The starting design is an antibody Fv against a RelE/ParE family toxin from a type II toxin-antitoxin system of Lactobacillales.

Target sequence: MEYEFELTEKANNDIEGILYYLSKELMTPKSATHFMDALMKGFNRICTFPESGEVLDNKFVLTDMIRRVLVGRYVIYYLIMKRQKRILILRVSHELRDVRNILQHTKFNIEESSSMLLV

Starting design: VH: DVQLVESGGGLVQPGGSRKLSCAASGFLFQFYPMHWVRQAPEMGLEWVAYINALGNSKYYGDTVKGRFTISRDNPKNTLFLQMTSLRSEDTAMYYCARRLDTDSIARKGFGYWGQGTSVTVSS VL: NIMLTQSPSSLAVSAGERVTMSCKSTQSVFDSADQKNFLAWYQQKPGQSPKLLIYWASTRHSGVPDRFTGSGSGTDFTLTINSVQPEDLAVYYCHQYVSGNTFGGGTKLEIK

Predicted structure:
């Protein structure tokens, strides 16, 4: 009944990059732990209330509306896959990053016969 | 690189209990659903259990439902299988497994497997 | 519950020969939401863990030689090895993941 989230490869790489920055470049392992905990809580809230995130203008994608939520200083971009009861986590980025650059660099390989087509 | 290492197997008497562990590394374990799959000697594969990344959704195969409990400790990157009321037919190699990452919406197969830990239920 | 039946249970061939093995399900493994057959093939060599060969019935996993070809749809699926190599000695399993998870009984391939 509840939604379950899934990371894309790009979202996974985003998170690993943030963790590397927090643990290695800022020398604060507690910041990395707090980030991971906050992110998991954010994912849990999205799975519980999928439509609570801000809907972005559809001009960035040709398919379902992308939503975003702020978690600390980071933004989670996601899609709701209603039929599958899945939340697809597309990207995780610092809140100051330009949304156009993030979404224009997000590509998905989906067969044309899929219910969702992203490029 | 993704690595999965099972442990905690061994010999156990019928009706006994055993807790298996799967140590995960090389990926963001807390964000991935995990599975247990077993293989009896000279038999095929049998899916045993599923747990989502959050740990709040669990499913079991019919043959183990009510006797086995899947769990996870995300801070320690560890997956568990608590087995109780063990029977001779539970004798198997137990694998933890994870699906491939997707660059699309559709789920893929089990791309990552551990080497397994053997459980023998014998009187 | 969806059951999978693999045939033959075992076979032996000479290196270089073409091998075909079957996996049949009691119900369709086609997922209408994602428009894919949720059917995978695994190779298990003696003493090793299973290794994913094919998912979505016909998509080769990265690093799998192109001699391995999956085909079929709905309830009838085939794994073909076009020119069998000595290292292909293994048991091959199909797996449906459209509704729960079920594995076939396996096809044991031996090389003469």
């Amino acid at each position: 009944m509840e939604y379950e989230f899934e990371l894309t490869e790009k979202a996974n790489n985003d998170i690993e990059g943030i963790l590397y920055y927090l643990s290695k470049e800022l020398m604060t392992p507690k910041s990395a732990t707090h980030f991971m905990d906050a992110l998991m809580k954010g994912f849990n809230r999205i799975c519980t209330f999928p439509e609570s995130g801000e809907v972005l203008d559809n001009k960035f994608v040709l398919t379902d509306m992308i939503r975003r939520v702020l978690v600390g200083r980071y933004v989670i971009y996601y899609l709701i896959m209603k039929r599958q009861k899945r939340i697809l986590i597309l990207r995780v980025s610092h809140e100051l990053r330009d949304v156009r650059n993030i979404l224009q660099h997000t590509k998905f390989n989906i067969e044309e016969s899929s219910s969702m087509l992203l490029v | 690189d993704v690595q999965l290492v099972e442990s905690g197997g061994g010999l156990v008497q019928p009706g006994g209990s055993r807790k298996l562990s799967c140590a995960a590394s090389g990926f963001l374990f807390q964000f991935y659903p995990m599975h247990w799959v077993r293989q009896a000697p000279e038999m095929g594969l049998e899916w045993v259990a599923y747990i989502n990344a959050l740990g709040n959704s669990k499913y079991y195969g019919d043959t183990v439902k009510g006797r086995f409990t899947i769990s996870r400790d995300n801070p320690k990157n560890t997956l568990f299988l608590q087995m109780t009321s063990l029977r001779s037919e539970d004798t198997a190699m137990y694998y933890c497994a994870r699906r491939l990452d997707t660059d699309s919406i559709a789920r893929k197969g089990f791309g990552y497997w551990g080497q397994g830990t053997s459980v023998t239920v014998s009187s | 519950n969806i059951m999978l039946t693999q045939s033959p249970s075992s076979l032996a061939v000479s290196a270089g020969e073409r091998v075909t093995m079957s996996c049949k399900s009691t119900q369709s493994v086609f997922d209408s939401a994602d428009q894919k057959n949720f059917l995978a093939w695994y190779q298990q060599k003696p003493g090793q863990s299973p290794k994913l060969l094919i998912y979505w019935a016909s998509t080769r996993h990265s690093g799998v030689p192109d001699r391995f070809t999956g085909s079929g749809s709905g309830t009838d699926f085939t794994l073909t090895i076009n020119s069998v190599q000595p290292e292909d000695l293994a048991v091959y399993y199909c797996h449906q993941y459209v509704s729960g998870n079920t594995f076939g009984g396996g096809t044991k391939l031996e090389i003469k």

Residues are numbered sequentially along each chain. All structures and binding outcomes here are predictions drawn from modeled complexes, not measurements.

CDR-H1 lies against the target's helices. Heavy F31 contacts a hydrophobic patch of target F5, L7, I15, M36, L39, M40 and F43, heavy L28 rests on target I15 and E16, and heavy Y32 hydrogen-bonds to target N12. In CDR-H2, heavy Y50 and S57 hydrogen-bond to target E4. Heavy I105 in CDR-H3 meets target M81 and R86, while CDR-L1 reaches target Q84.

## Variant 1

Light D34→P, in CDR-L1, sharply reduces predicted binding. The aspartate hydrogen-bonds to target Q84, whereas the proline variant has no reliable pose. Proline cannot make that side-chain bond and may also distort the loop.

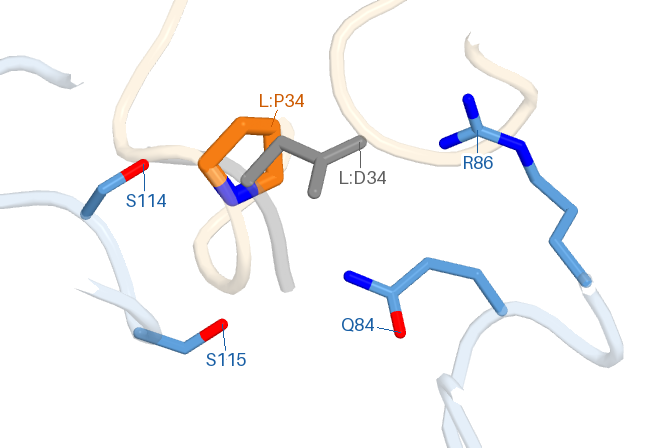
Light D34→P, overlaid on the earlier pose near target Q84 and R86, with the old side chain gray, the new one orange and target residues blue. Dashes in these pictures mark polar contacts in a single prediction; a bond that most other predictions lack is treated as absent in the text.

## Variant 2

Predicted binding is reduced by heavy F31→W. Phenylalanine fits the hydrophobic patch between the target's first strand and its helices. Tryptophan yields no dependable pose, perhaps because its larger ring does not fit.

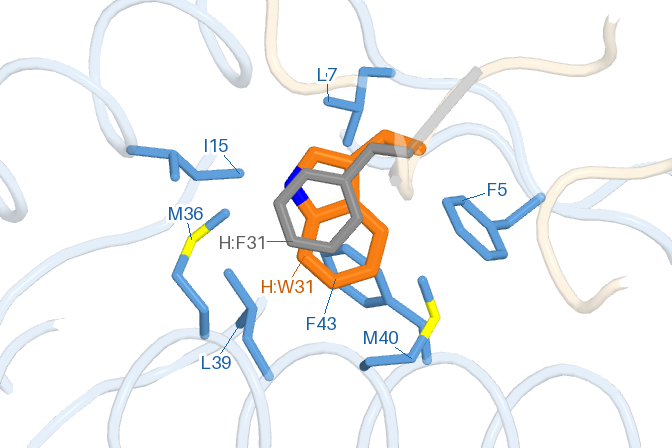
Heavy F31→W, overlaid on the earlier pose among target F5, I15, M36 and F43.

## Variant 3

Heavy D103→N, in CDR-H3, improves predicted binding and becomes the incumbent. The aspartate only grazes target N109. In a shifted pose, asparagine lies against target E9 and hydrogen-bonds to its backbone, an approach probably easier for a neutral amide than for an acid. Heavy R99 also gains a salt bridge to target E6.

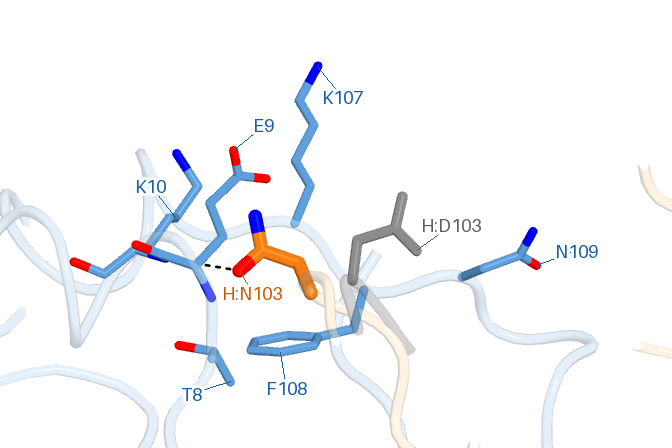
Heavy D103→N with target T8, E9, K10 and N109.

## Variant 4

With light D34→Y, predicted binding is reduced. In the incumbent, the aspartate has both a hydrogen bond to target Q84 and a salt bridge to target R86. Tyrosine makes no lasting contact, and heavy N103 loses its bond to the target E9 backbone. Giving up an engaged charge likely contributes.

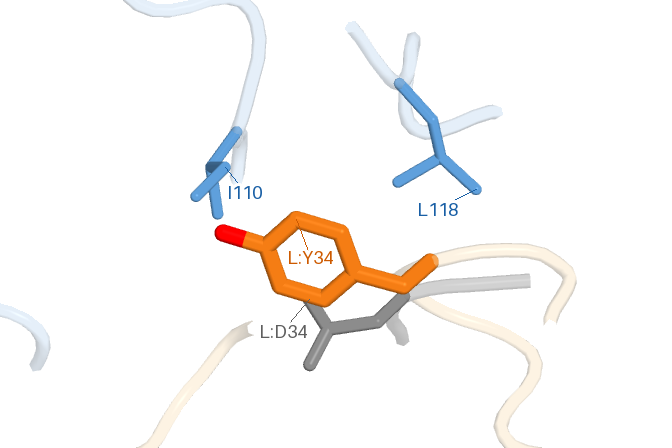
Light D34→Y near target I110 and L118, with the old binder overlaid on the new pose.

## Variant 5

Heavy Y32→K greatly improves predicted binding and is carried forward. Lysine keeps the hydrogen bond to target N12 but gives up the ring's contact with target L7. The pose shifts, bringing heavy D101 against target E9 and heavy T102 into a backbone-to-backbone hydrogen bond with it. The salt bridges from heavy R99 to target E6 and from light D34 to target R86 disappear. A flexible, positive side chain may suit this acidic region, although the lysine forms no salt bridge itself.

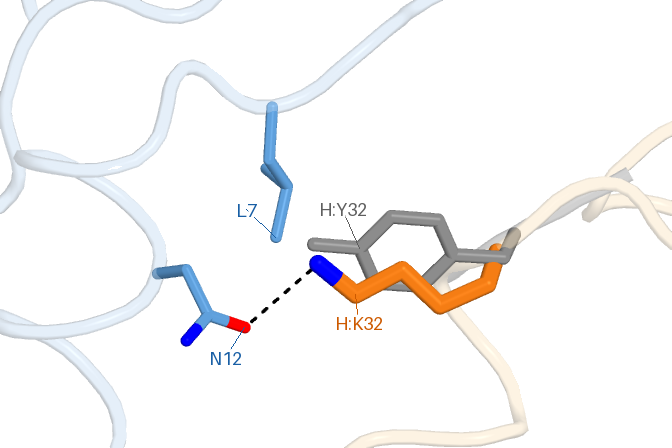
Heavy Y32→K with target L7 and N12.

## Variant 6

Heavy L28→G causes a large reduction in predicted binding. Leucine rests on helical target residues I15 and E16, while glycine holds no stable contact and the binder sits differently. The side chain appears to help anchor CDR-H1.

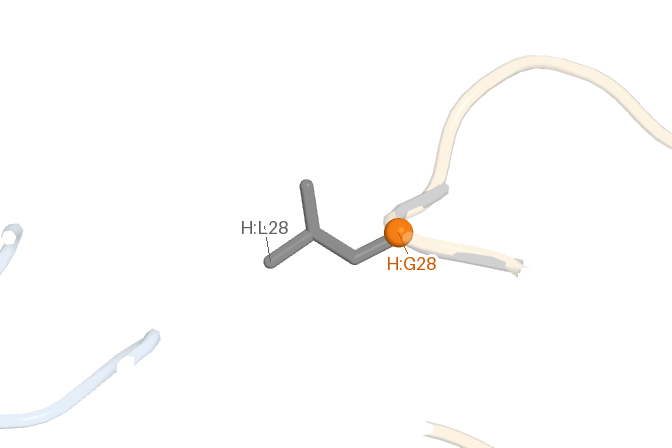
Heavy L28→G, with the old binder overlaid on the new pose and no target residue close enough to draw.

## Variant 7

Predicted binding is much reduced with heavy R99→N, in CDR-H3. Arginine hydrogen-bonds to the backbone of V119, the target's last residue, which the shorter asparagine presumably cannot reach. The pose shifts, and heavy R107 comes near the similarly charged target R86.

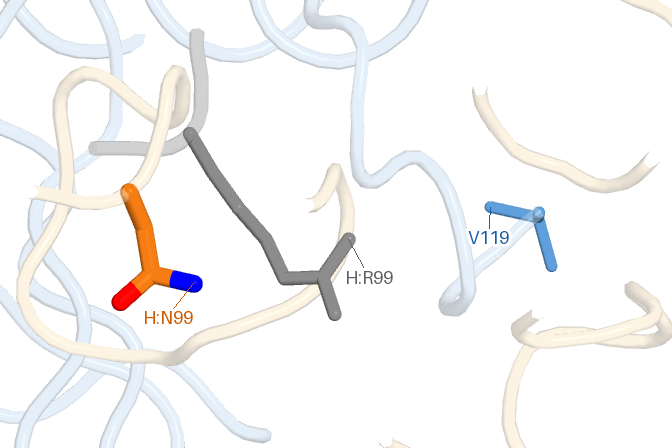
Heavy R99→N with target V119.

## Variant 8

Heavy Y59→W, in CDR-H2, strongly reduces predicted binding. Tyrosine lies against target V119, but tryptophan meets target E9 in a different pose. The bulkier ring may not fit beside the target's tail.

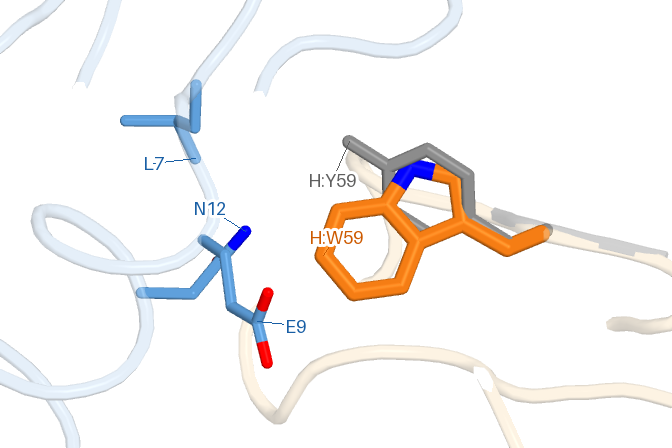
Heavy Y59→W near target L7, E9 and N12, with the old binder overlaid on the new pose.

## Variant 9

Heavy S104→I, in CDR-H3, reduces predicted binding. Serine only brushes target L88, and isoleucine is just as marginal at target E112. These contacts do not explain the loss.

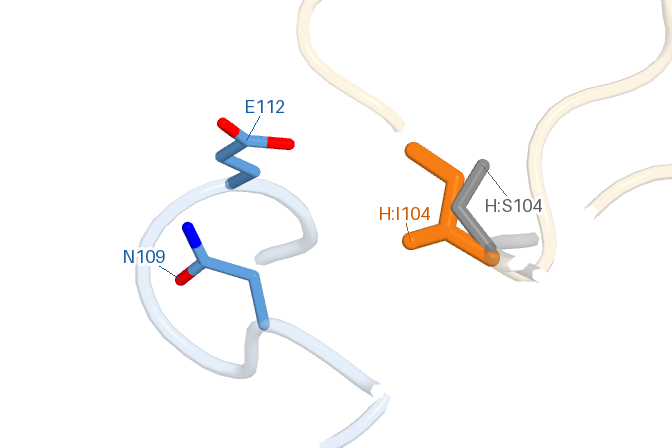
Heavy S104→I with target N109 and E112.

## Variant 10

For heavy F31→V, predicted binding is steeply reduced. No reliable pose emerges to replace phenylalanine's fit in the hydrophobic patch. Taken with the tryptophan result, this suggests that size and shape matter here as well as hydrophobicity.

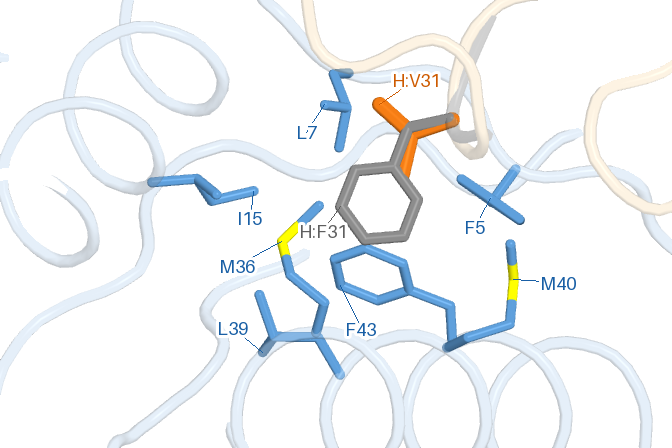
Heavy F31→V, overlaid on the earlier pose among target F5, L7, M40 and F43.

## Variant 11

Heavy N103→D restores the starting residue and greatly reduces predicted binding. In the incumbent, asparagine hydrogen-bonds to target E9 and to the backbone of target E9 and K10. Aspartate instead contacts target Y20 and forms a salt bridge with target K24 in another pose. Repulsion from target E9 is a plausible cause, and the new salt bridge does not compensate.

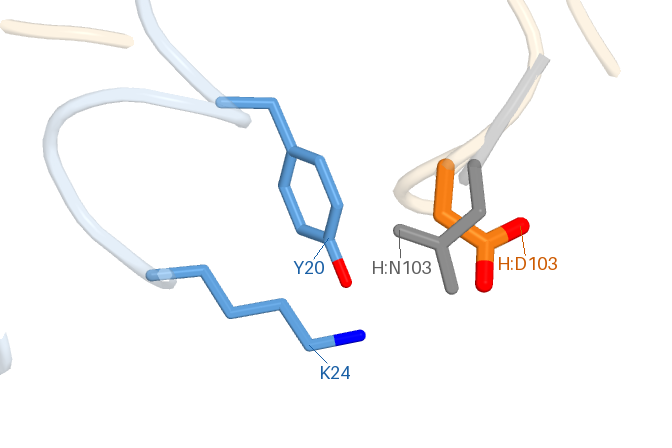
Heavy N103→D near target Y20 and K24, with the old binder overlaid on the new pose.

## Variant 12

Heavy T102→S leaves predicted binding essentially unchanged, and the incumbent stays. Both residues bond to target E9 backbone to backbone, so threonine's methyl group seems dispensable.

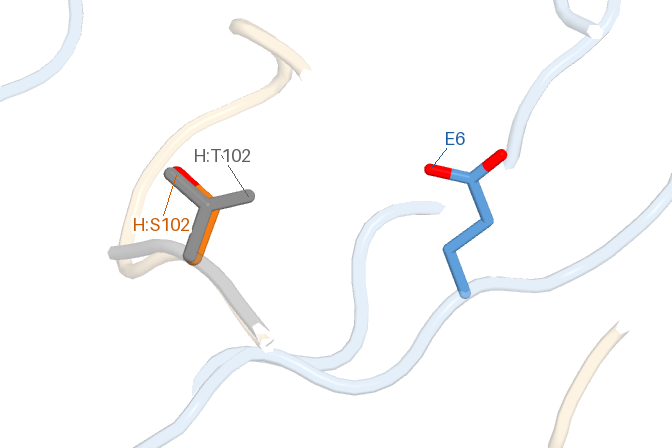
Heavy T102→S with target E6.

## Variant 13

Predicted binding is heavily reduced by heavy L28→V. Leucine's contact with target I15 and E16 gives way to an uncertain pose. Valine is also hydrophobic, but may be too short to reach the helix.

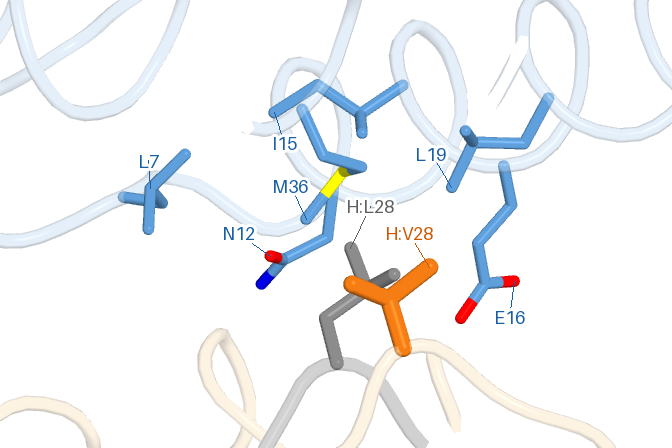
Heavy L28→V with target I15, E16 and L19.

## Variant 14

Light D34→Y, now made alongside heavy K32, improves predicted binding and becomes the incumbent. The aspartate has no persistent contact by this point, whereas tyrosine lies against target M81 and Q84. The contrast with variant 4 probably reflects the intervening shift in pose: there is no longer a salt bridge to sacrifice, and the ring finds a surface to cover.

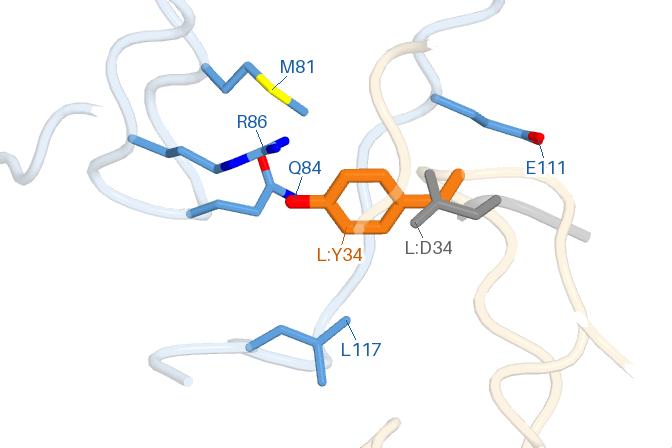
Light D34→Y with target M81, Q84 and R86.

## Variant 15

Heavy S57→F reduces predicted binding. Serine sits against target E4 and hydrogen-bonds to it. Phenylalanine cannot make that bond and contacts target L7, E9 and N12 in a different pose, suggesting that a small polar residue suits the original site better.

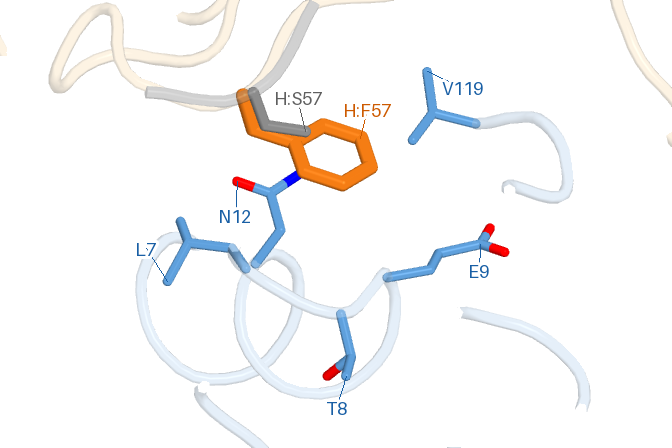
Heavy S57→F near target L7, E9 and N12, with the old binder overlaid on the new pose.

## Variant 16

With heavy L28→D, predicted binding is reduced. The binder repositions, trading leucine's contact with target I15 and E16 for a glancing one with target S23. Like glycine and valine, aspartate lacks leucine's nonpolar reach, and target E16 may also repel it.

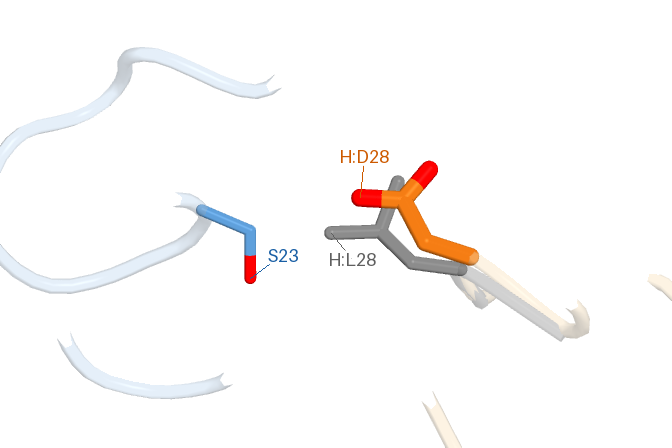
Heavy L28→D near target S23, with the old binder overlaid on the new pose.

## Variant 17

Predicted binding is about unchanged by light V98→P, in CDR-L3, so the change is not kept. Valine's backbone hydrogen bond to target S115 is replaced by faint contacts with target M116, L117 and L118. That bond appears to contribute little.

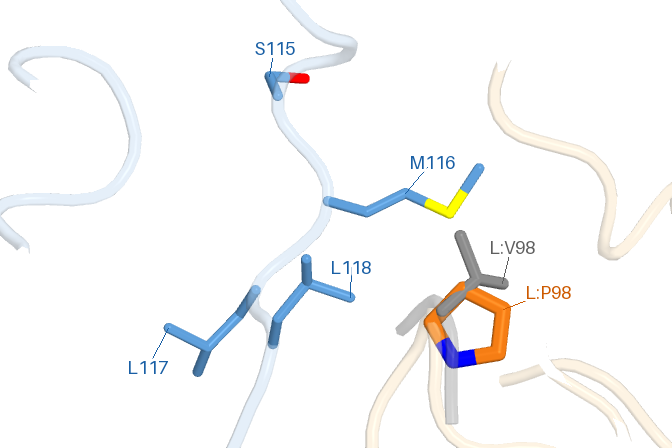
Light V98→P with target S115, M116, L117 and L118.

## Final design

The best design is variant 14, carrying heavy Y32→K/heavy D103→N/light D34→Y. Its predicted binding is greatly improved over the start, and its interface is modeled with confidence.

Final design: VH: DVQLVESGGGLVQPGGSRKLSCAASGFLFQFKPMHWVRQAPEMGLEWVAYINALGNSKYYGDTVKGRFTISRDNPKNTLFLQMTSLRSEDTAMYYCARRLDTNSIARKGFGYWGQGTSVTVSS VL: NIMLTQSPSSLAVSAGERVTMSCKSTQSVFDSAYQKNFLAWYQQKPGQSPKLLIYWASTRHSGVPDRFTGSGSGTDFTLTINSVQPEDLAVYYCHQYVSGNTFGGGTKLEIK

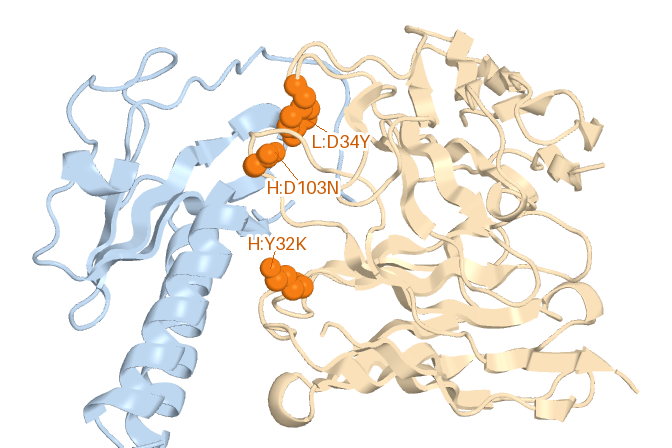
The final complex, with the target pale blue, the binder pale orange and side chains that differ from the start as orange spheres.

## What the target favors

The predictions favor a hydrophobic anchor in CDR-H1: phenylalanine at heavy 31 in the patch around target F5, I15 and M40, and leucine at heavy 28 against target I15 and E16. Every replacement tried at either position reduces predicted binding.

Around the target's acidic N-terminal region, they favor lysine at heavy 32 for target N12, a small hydrogen-bonding residue at heavy 57 for target E4, and threonine or serine at heavy 102, whose backbone pairs with target E9. Neutral asparagine is preferred at heavy 103, although its own bonds to target E9 are not evident in the final model. At the target's tail, the long arginine at heavy 99 reaches V119. Tyrosine at light 34 suits target M81 and Q84, but is favored only with heavy K32 present, when aspartate there has lost its partners.

The predictions argue against shortening heavy 28 or 99, resizing heavy 31, placing acids at heavy 28 or 103, adding bulk at heavy 57, 59 or 104, and putting proline at light 34.